# Binding a helix and a strand edge on a GHKL domain

The chemical problem at this site on a GHKL domain-containing protein from Bacillota is that greasy and polar groups lie side by side. A helix and the neighbouring strands present hydrophobic side chains, bordered by acidic residues and exposed backbone. A binder has to cover the former while leaving the latter with hydrogen-bonding partners or water. All structures and binding outcomes described here were computed, not measured.

Target sequence: MEAQNKGIGISVEIDEPVRDLFIEVLDFITFLSILCDNAIEASLESEDPQLTLAMLQETNSLILIVENSTKAEKIDLARIFEKDYSSKGEGRGLGLYKIQQLLEKYPKTTVSTKSSNYRFTQSLTFWKE

Starting sequence of the 63-residue minibinder: MEEFDLDEPPSIEELEEIGEKDINEFIRMFIKGYIKAKLNGSDEEKEKYKEAGARILEKLKKR

In silico complex, binder last:
Amino acid sequence: MEAQNKGIGISVEIDEPVRDLFIEVLDFITFLSILCDNAIEASLESEDPQLTLAMLQETNSLILIVENSTKAEKIDLARIFEKDYSSKGEGRGLGLYKIQQLLEKYPKTTVSTKSSNYRFTQSLTFWKE
Amino acid sequence: MEEFDLDEPPSIEELEEIGEKDINEFIRMFIKGYIKAKLNGSDEEKEKYKEAGARILEKLKKR
């Protein structure tokens, strides 16, 4: 009997049509792909891999939320940035260097990061102007 | 019981057809295909989905 029949529990919650990204499309895809890569890699280390993506379109903003299960109850956020910045180089690791470059291009973008209770959540808000 | 079937990710052509009709469903299918490519360890497939996604979303932005 194979123990690999479980996949990643994936939930995508987008209640309203996404119309305005407020940033360039290629940059949005880059944010999304890096967040997904990181979430997948971390979730696979947990006992019950889970990934949730949510998008909330507002008049002057778009909120992108990516949440994943983690092996540890709480992740040291400073160590995550050090790991990607110091160990992998050109964005093959966690991609945090590339995210930092994009945030410099979009300085109004707000980032919220939380880690507790075996869950890691990143929220990015892209603003009109 | 498994809630997701990642054995049949959408083709690029399917993504394009969905994207012309329903951006939210496009995003869901894009994420499904990207996740499958990541799980297979295929950087080539991941790049294909990223390139297609950018192209499709750019078309929608112009509407």
């Amino acid at each position: 009997m194979e123990a690999q029949n479980k996949g990643i529990g994936i939930s995508v919650e987008i209640d309203e049509p996404v119309r305005d990204l407020f940033i360039e499309v290629l940059d949005f895809i880059t944010f999304l792909s890096i967040l997904c890569d990181n979430a997948i890699e971390a979730s696979l280390e947990s006992e019950d891999p889970q990934l949730t993506l949510a998008m909330l379109q507002e008049t002057n903003s778009l909120i992108l939320i990516v949440e994943n299960s983690t092996k540890a109850e709480k992740i040291d956020l400073a160590r995550i940035f050090e790991k990607d910045y110091s160990s992998k180089g050109e964005g093959r690791g966690l991609g945090l260097y590339k995210i930092q470059q994009l945030l410099e291009k979009y300085p109004k973008t707000t980032v919220s990061t939380k880690s507790s209770n075996y869950r890691f959540t990143q929220s990015l808000t892209f603003w009109k102007e | 019981m498994e809630e997701f079937d990642l054995d049949e990710p959408p083709s690029i052509e399917e993504l394009e057809e969905i994207g012309e009709k329903d951006i939210n469903e496009f995003i869901r299918m894009f994420i499904k295909g990207y996740i499958k490519a990541k799980l297979n360890g295929s950087d080539e497939e991941k790049e294909k989905y990223k390139e297609a996604g950018a192209r499709i979303l750019e078309k929608l932005k112009k509407r």

In the starting model, the binder's helix 2 made most of the contacts. Its helix 3 lay against the target's helix, and its N-terminal tail reached the strand carrying target Ile10. Each variant was made from the running best and compared with it, and every edit refers to a binder position.

## The target helix and the binder's tail

E2P with K50E probably impaired binding. Binder Lys50 had packed on target Ile29 and Ser33, whereas glutamate kept only Ile29. Position 2 had no steady contact in either form. A shorter, negative side chain may suit a helix bearing target Asp37 poorly, although the proline could also have contributed.

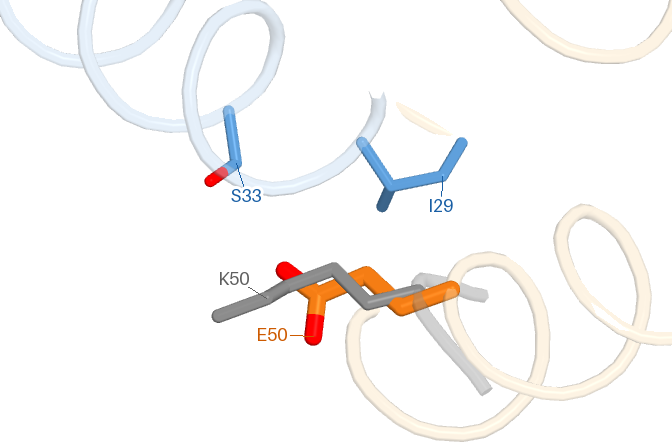
K50E beside target Ile29 and Ser33, with the old side chain gray, the new one orange and target residues blue. Throughout, dashed lines are the polar contacts of just the one model drawn; the description keeps to bonds found in a majority of the models.

Through F30Q and L39F the binder was modified next, and its predicted affinity fell sharply. No reliable bound arrangement emerged, so there were no new contacts to read. Binder Phe30 had covered target Ile29 and Leu32, while Leu39 had only grazed target Ile8, Ile40 and Leu44. Putting an amide on a hydrophobic patch is a plausible cause, but crowding at position 39 cannot be excluded.

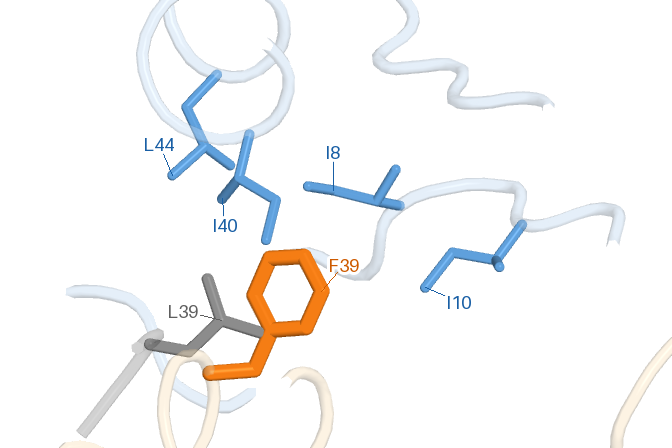
L39F with target Ile8, Ile10, Ile40 and Leu44.

The M1S and N40D changes seemed to help predicted binding, and this variant became the running best. Binder Ser1 brushed target Ser11, where methionine had made no lasting contact, and position 40 stayed clear of the target. These contacts do little to explain the gain.

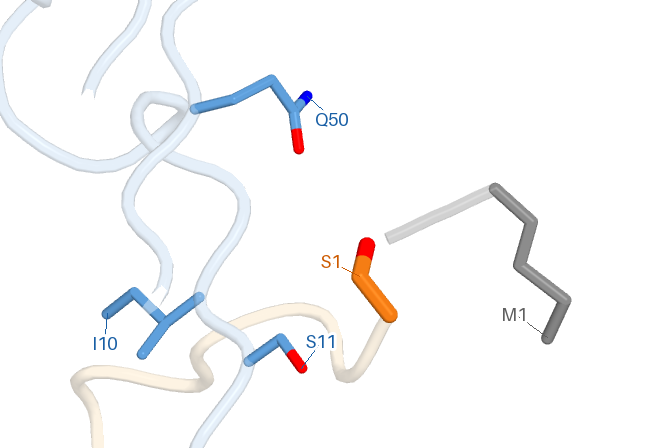
M1S near target Ile10, Ser11 and Gln50, with the old binder laid onto the new pose.

## Polar contacts along helix 2

In terms of predicted binding, N24Y was a long step backward from the running best. Binder Asn24 had hydrogen-bonded to the backbone of target Glu16 and Val18. Tyrosine packed along the same loop and bonded to the backbone of target Ile14, but both original bonds disappeared, as did one from binder Arg28 to that Ile14. A compact amide can donate and accept hydrogen bonds at close range, which a bulky phenol apparently could not reproduce here.

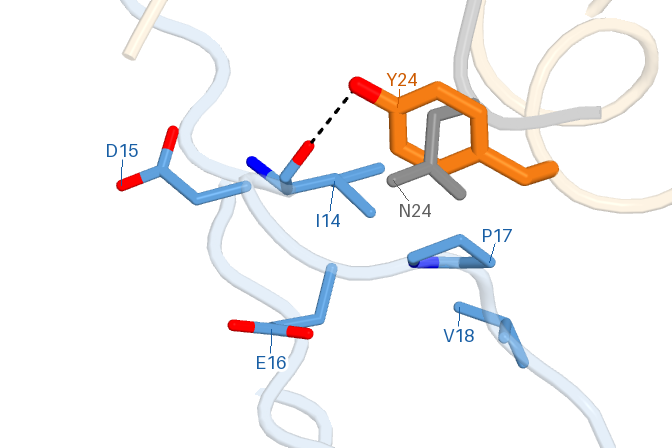
N24Y against the target loop from Ile14 to Val18.

The binder was then changed by Y34K and L39N, and what followed was a large predicted impairment. Binder Tyr34 had lain across target Ser33, Cys36 and Asp37, hydrogen-bonding to the aspartate. Lysine reached the same residues, with a salt bridge to Asp37 and a hydrogen bond to Ser33, while Asn39 lost leucine's contact with target Ile8. The whole binder shifted, loosening contacts with target Pro17 and Val18. The new charge pair evidently did not make up for losing a ring and a leucine.

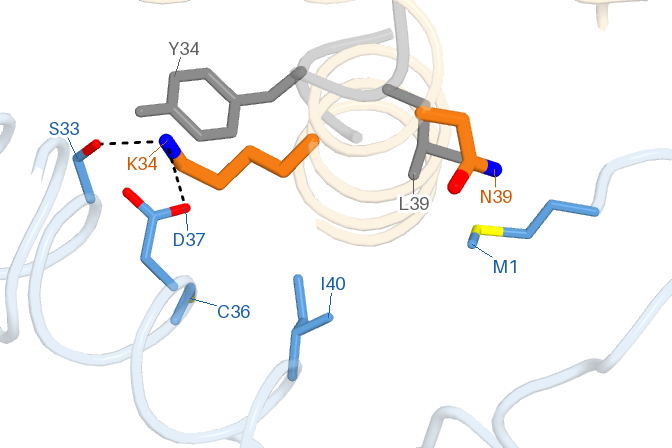
Y34K and L39N with target Ser33, Cys36, Asp37 and Ile40, the old binder laid onto the new pose.

What E2G and L39Y did, basically, was reduce predicted binding. Binder Tyr39 kept the contact with target Ile8 and added Leu44, while Gly2 gave up glutamate's light touch on target Ile10 and Ser11. A floppier tail or an awkwardly placed ring might have outweighed the extra packing.

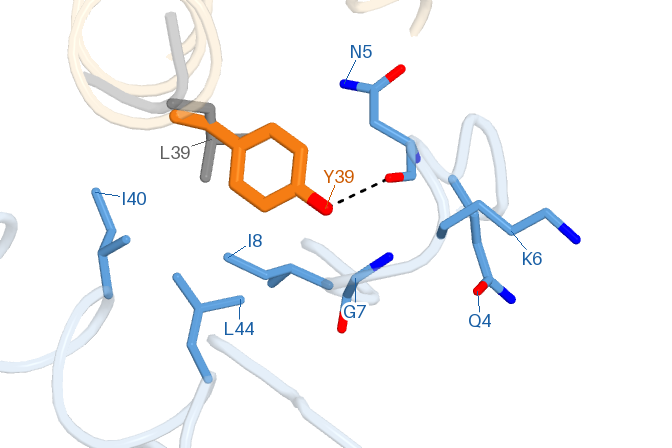
L39Y among target Lys6, Ile8, Ile40 and Leu44.

K38R with K50E probably impaired binding severely. Binder Arg38 formed salt bridges with both target Asp37 and Glu41, where lysine had bridged only Glu41, but no longer packed against either. Glu50 hydrogen-bonded to target Ser33 and lost the packing on Ile29 and Ser33. Both variants containing K50E had now lost ground, which casts suspicion on it without isolating it.

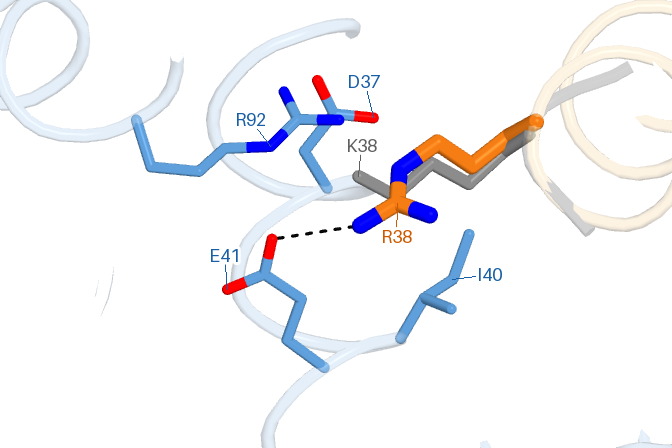
K38R with target Asp37, Ile40, Glu41 and Arg92.

## The hydrophobic centre and the strand edge

With E3V and F30Y, the binder's modelled affinity fell. Binder Val3 only skimmed target Ile10, much as glutamate had, and Tyr30 packed on target Ile29 and Leu32 just as phenylalanine had. The contacts alone offered no clear explanation.

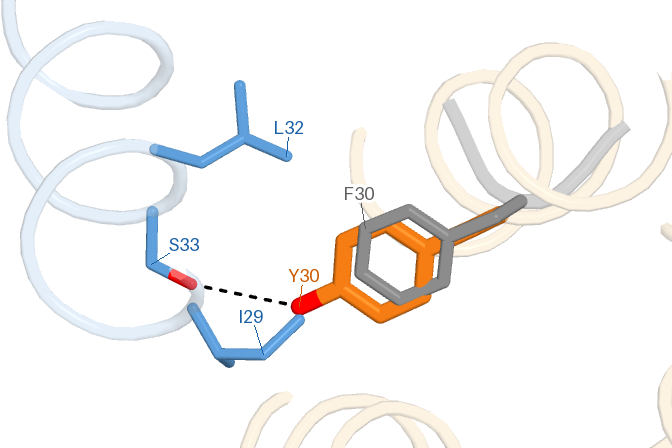
F30Y over target Ile29, Leu32 and Ser33.

The S1M and L60I changes seemed to do essentially nothing to predicted binding, and were not kept. Binder Met1 settled on target Ser11, while Ile60 lost leucine's packing on target Val18 and Arg19. Either the effects cancelled or neither position mattered much. Since methionine returned without evident cost, the earlier gain cannot safely be credited to Ser1.

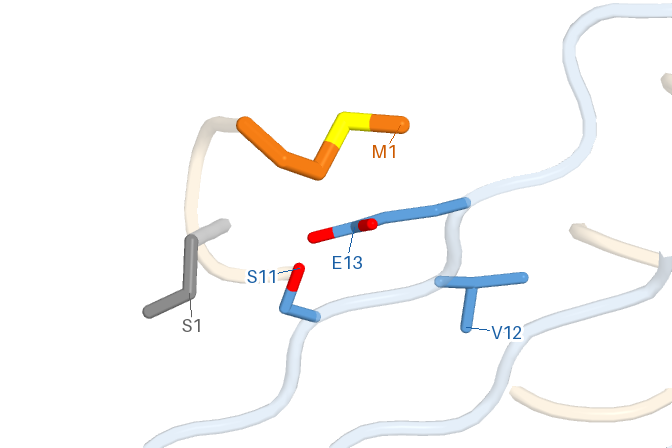
S1M beside target Ser11, Val12 and Glu13, with the old binder laid onto the new pose.

For predicted binding, E2F with I27V was a step backward from the running best. Binder Val27, one carbon smaller than isoleucine, held target Ile14 and Met55 but no longer reached Val18. Phe2 merely grazed target Ile10, leaving a large hydrophobic ring with little to cover. Either edit could have been responsible.

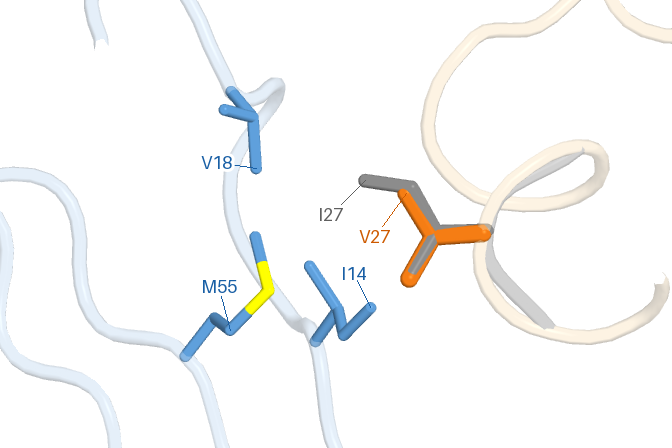
I27V with target Ile14, Val18 and Met55.

The binder was next changed by F4I and K46R, with no net effect on computed binding. Binder Phe4 had packed on target Ile10. Isoleucine added target Val12 and formed a backbone-to-backbone hydrogen bond with Ile10, as one strand does alongside another. Arg46 preserved the salt bridge to target Asp37. Despite the added contacts, the running best stayed as it was.

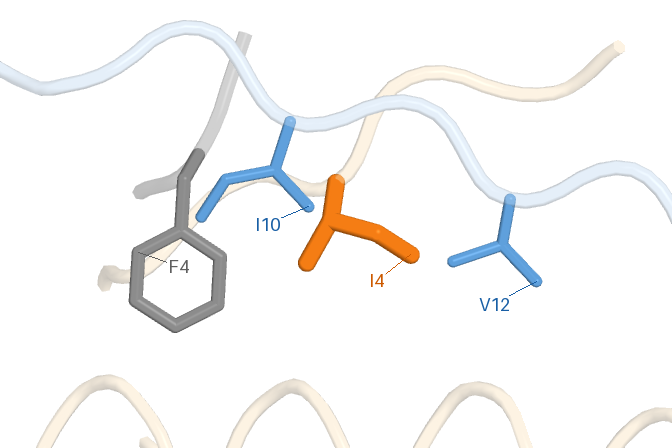
F4I against target Ile10 and Val12, with the old binder laid onto the new pose.

What F30Y did on its own was reduce predicted binding. The binder's ring again covered target Ile29 and Leu32, so the chemical difference came down to a hydroxyl. The likely cost was placing that polar group against a greasy surface without a partner. This edit could also account for the earlier loss alongside E3V.

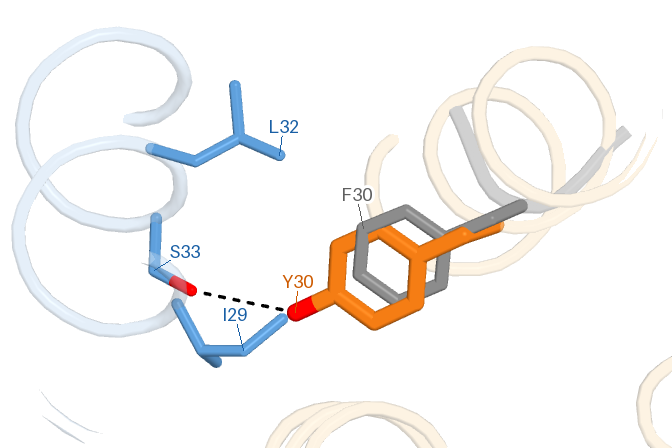
F30Y beside target Ile29, Leu32 and Ser33.

S1G with F4W probably impaired binding. Binder Trp4 packed on target Val12 in place of Ile10, without the backbone bond seen with isoleucine, and Gly1 lightly touched target Ser11 and Glu13. The indole may have been too bulky for the strand edge, or glycine may have loosened the tail.

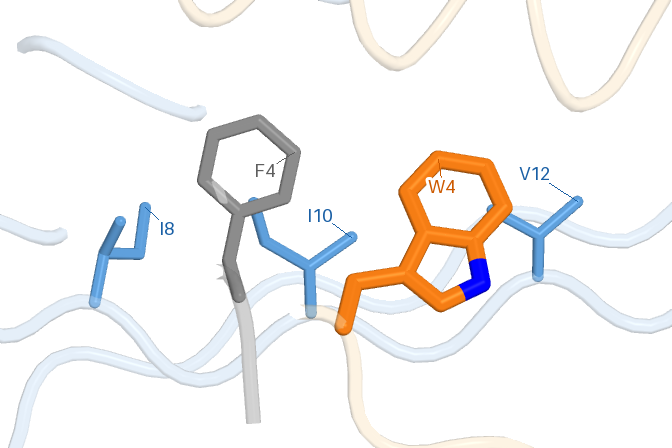
F4W with target Ile8, Ile10 and Val12.

Through I23W and Y34M the binder was modified again, and its expected affinity dropped. Binder Trp23 packed on target Val18, as isoleucine had. Met34 touched target Leu32 and Cys36 but gave up Ser33 and the hydrogen bond to Asp37. Nearby, binder Lys38 traded its salt bridge with target Glu41 for hydrogen bonds to Ser33, and binder Phe30 lost target Leu32. This suggests that Tyr34 helped organize its neighbours, though it was never replaced alone.

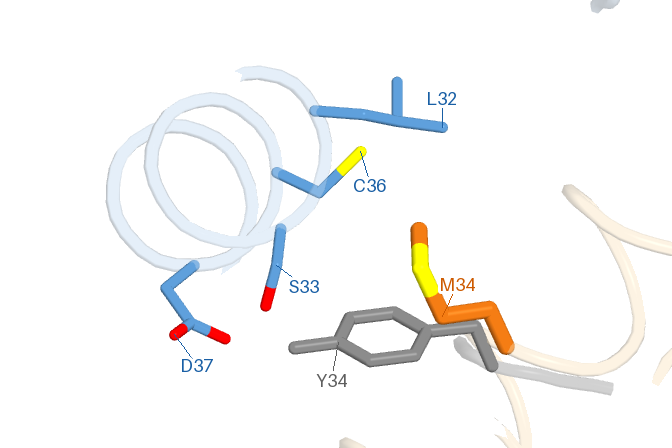
Y34M with target Leu32, Ser33, Cys36 and Asp37.

## Helix 3 and the flanks of the site

The A54V change seemed to help predicted binding, and it was carried forward. Binder Ala54 had scarcely reached target Val25 and Ile29, whereas valine packed on both and on Leu26. Its two extra methyl groups presumably filled a gap between the helices, burying hydrophobic surface on both sides.

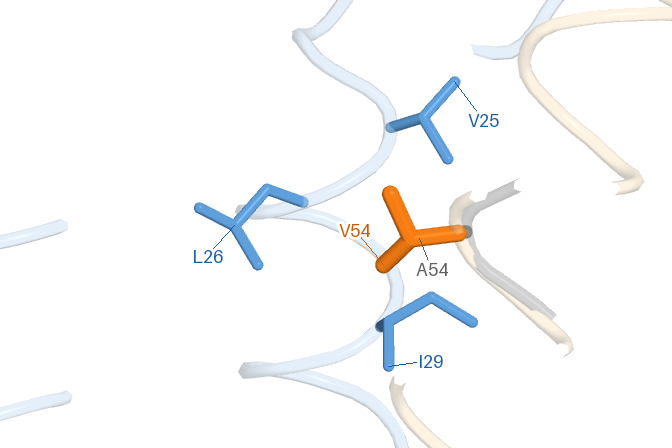
A54V against target Val25, Leu26 and Ile29.

In terms of predicted binding, F4L with I27V improved on the running best and replaced it. Binder Phe4 had no steady contact in the preceding model, but leucine packed on target Ile10 and Val12 and made the backbone bond to Ile10. Binder Glu2 added a backbone bond to target Val12, extending the pairing, and binder Phe26 reached target Ile29. Val27 again let go of target Val18. The better-seated tail is an attractive explanation, but the edits came together, and Ile4 had made similar contacts without a net gain.

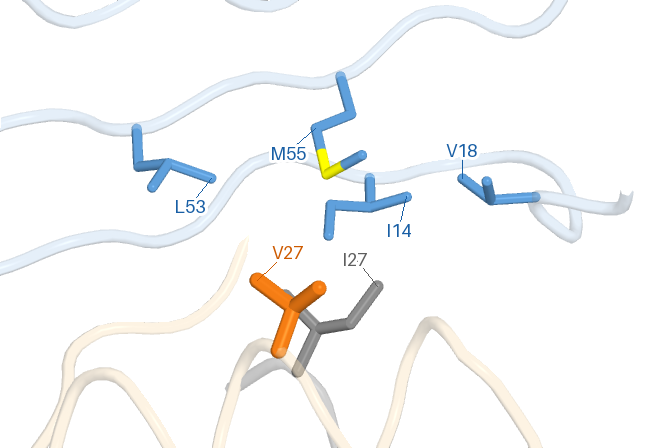
I27V with target Ile14, Val18, Leu53 and Met55.

The binder was then changed by V54A, and a large predicted impairment followed. Alanine at binder position 54 only skimmed target Val25, Leu26 and Ile29, on which valine had packed, and binder Leu39 lost target Leu44. Tested alone in both directions, this position gave consistent support to the idea of a gap that needed filling.

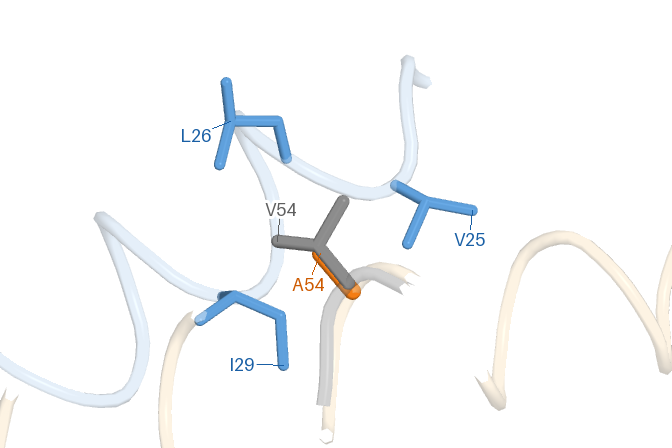
V54A facing target Val25, Leu26 and Ile29.

What R28L and E58R did was reduce modelled binding. Binder Leu28 still packed on target Val12, and Arg58 still packed on target Val25, so the contacts leave the loss largely unexplained. Removing a positive charge near the target's acidic residues is one possibility.

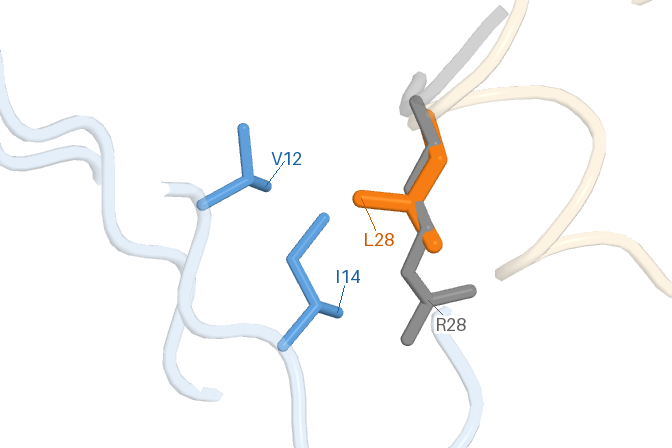
R28L with target Val12 and Ile14.

L4I with K46A probably made little difference to binding, and neither edit was kept. Binder Ile4 reproduced leucine's packing and backbone bond. Ala46 lost the salt bridge to target Asp37, but binder Lys38 switched from target Glu41 to Asp37, which may have compensated.

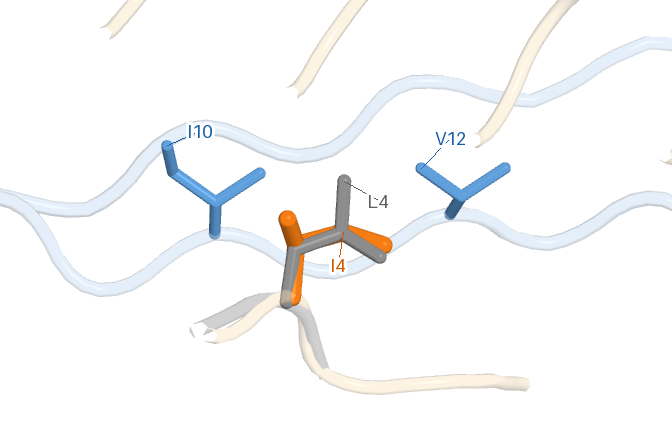
L4I against target Ile10 and Val12.

## What the site favors

The best design overall carried M1S, F4L, I27V, N40D and A54V. It was predicted to bind far better than the starting design, with a confidently modelled interface.

Final sequence: SEELDLDEPPSIEELEEIGEKDINEFVRMFIKGYIKAKLDGSDEEKEKYKEAGVRILEKLKKR

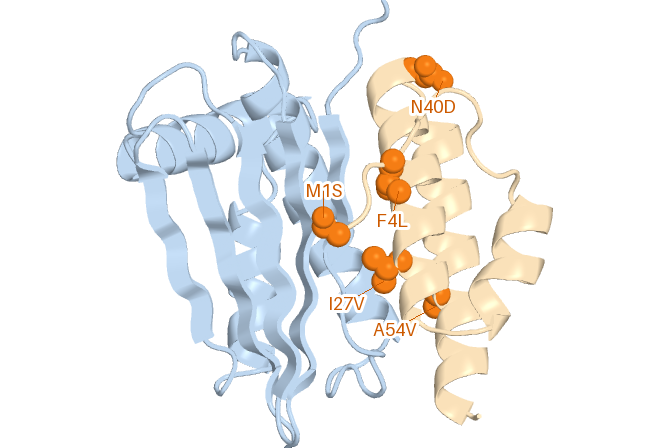
The whole final complex, with the target pale blue, the binder pale orange and side chains that differ from the start as orange spheres.

The predictions favor a close hydrophobic fit on the target's helix. The clearest evidence supports valine over alanine at binder position 54, against target Val25, Leu26 and Ile29, and phenylalanine over tyrosine at position 30, against target Ile29 and Leu32. Equally clear is the preference for asparagine over tyrosine at position 24, where the amide bonds to the target's loop backbone. Binder Val27, Ile31, Ile35 and Leu57 complete the hydrophobic face.

Paired edits give more tentative support to leucine or isoleucine at binder position 4, with the tail lying along target Ile10 and Val12. They also favor keeping binder Tyr34, Lys38, Leu39 and Lys50, while the salt bridge from Lys46 looks dispensable.

The things to avoid, by these predictions, are polar groups at binder position 30, bulk at 24, a side chain too small at 54, and probably glutamate at 50. Extra salt bridges are unlikely to be worth having when they come at the expense of packing.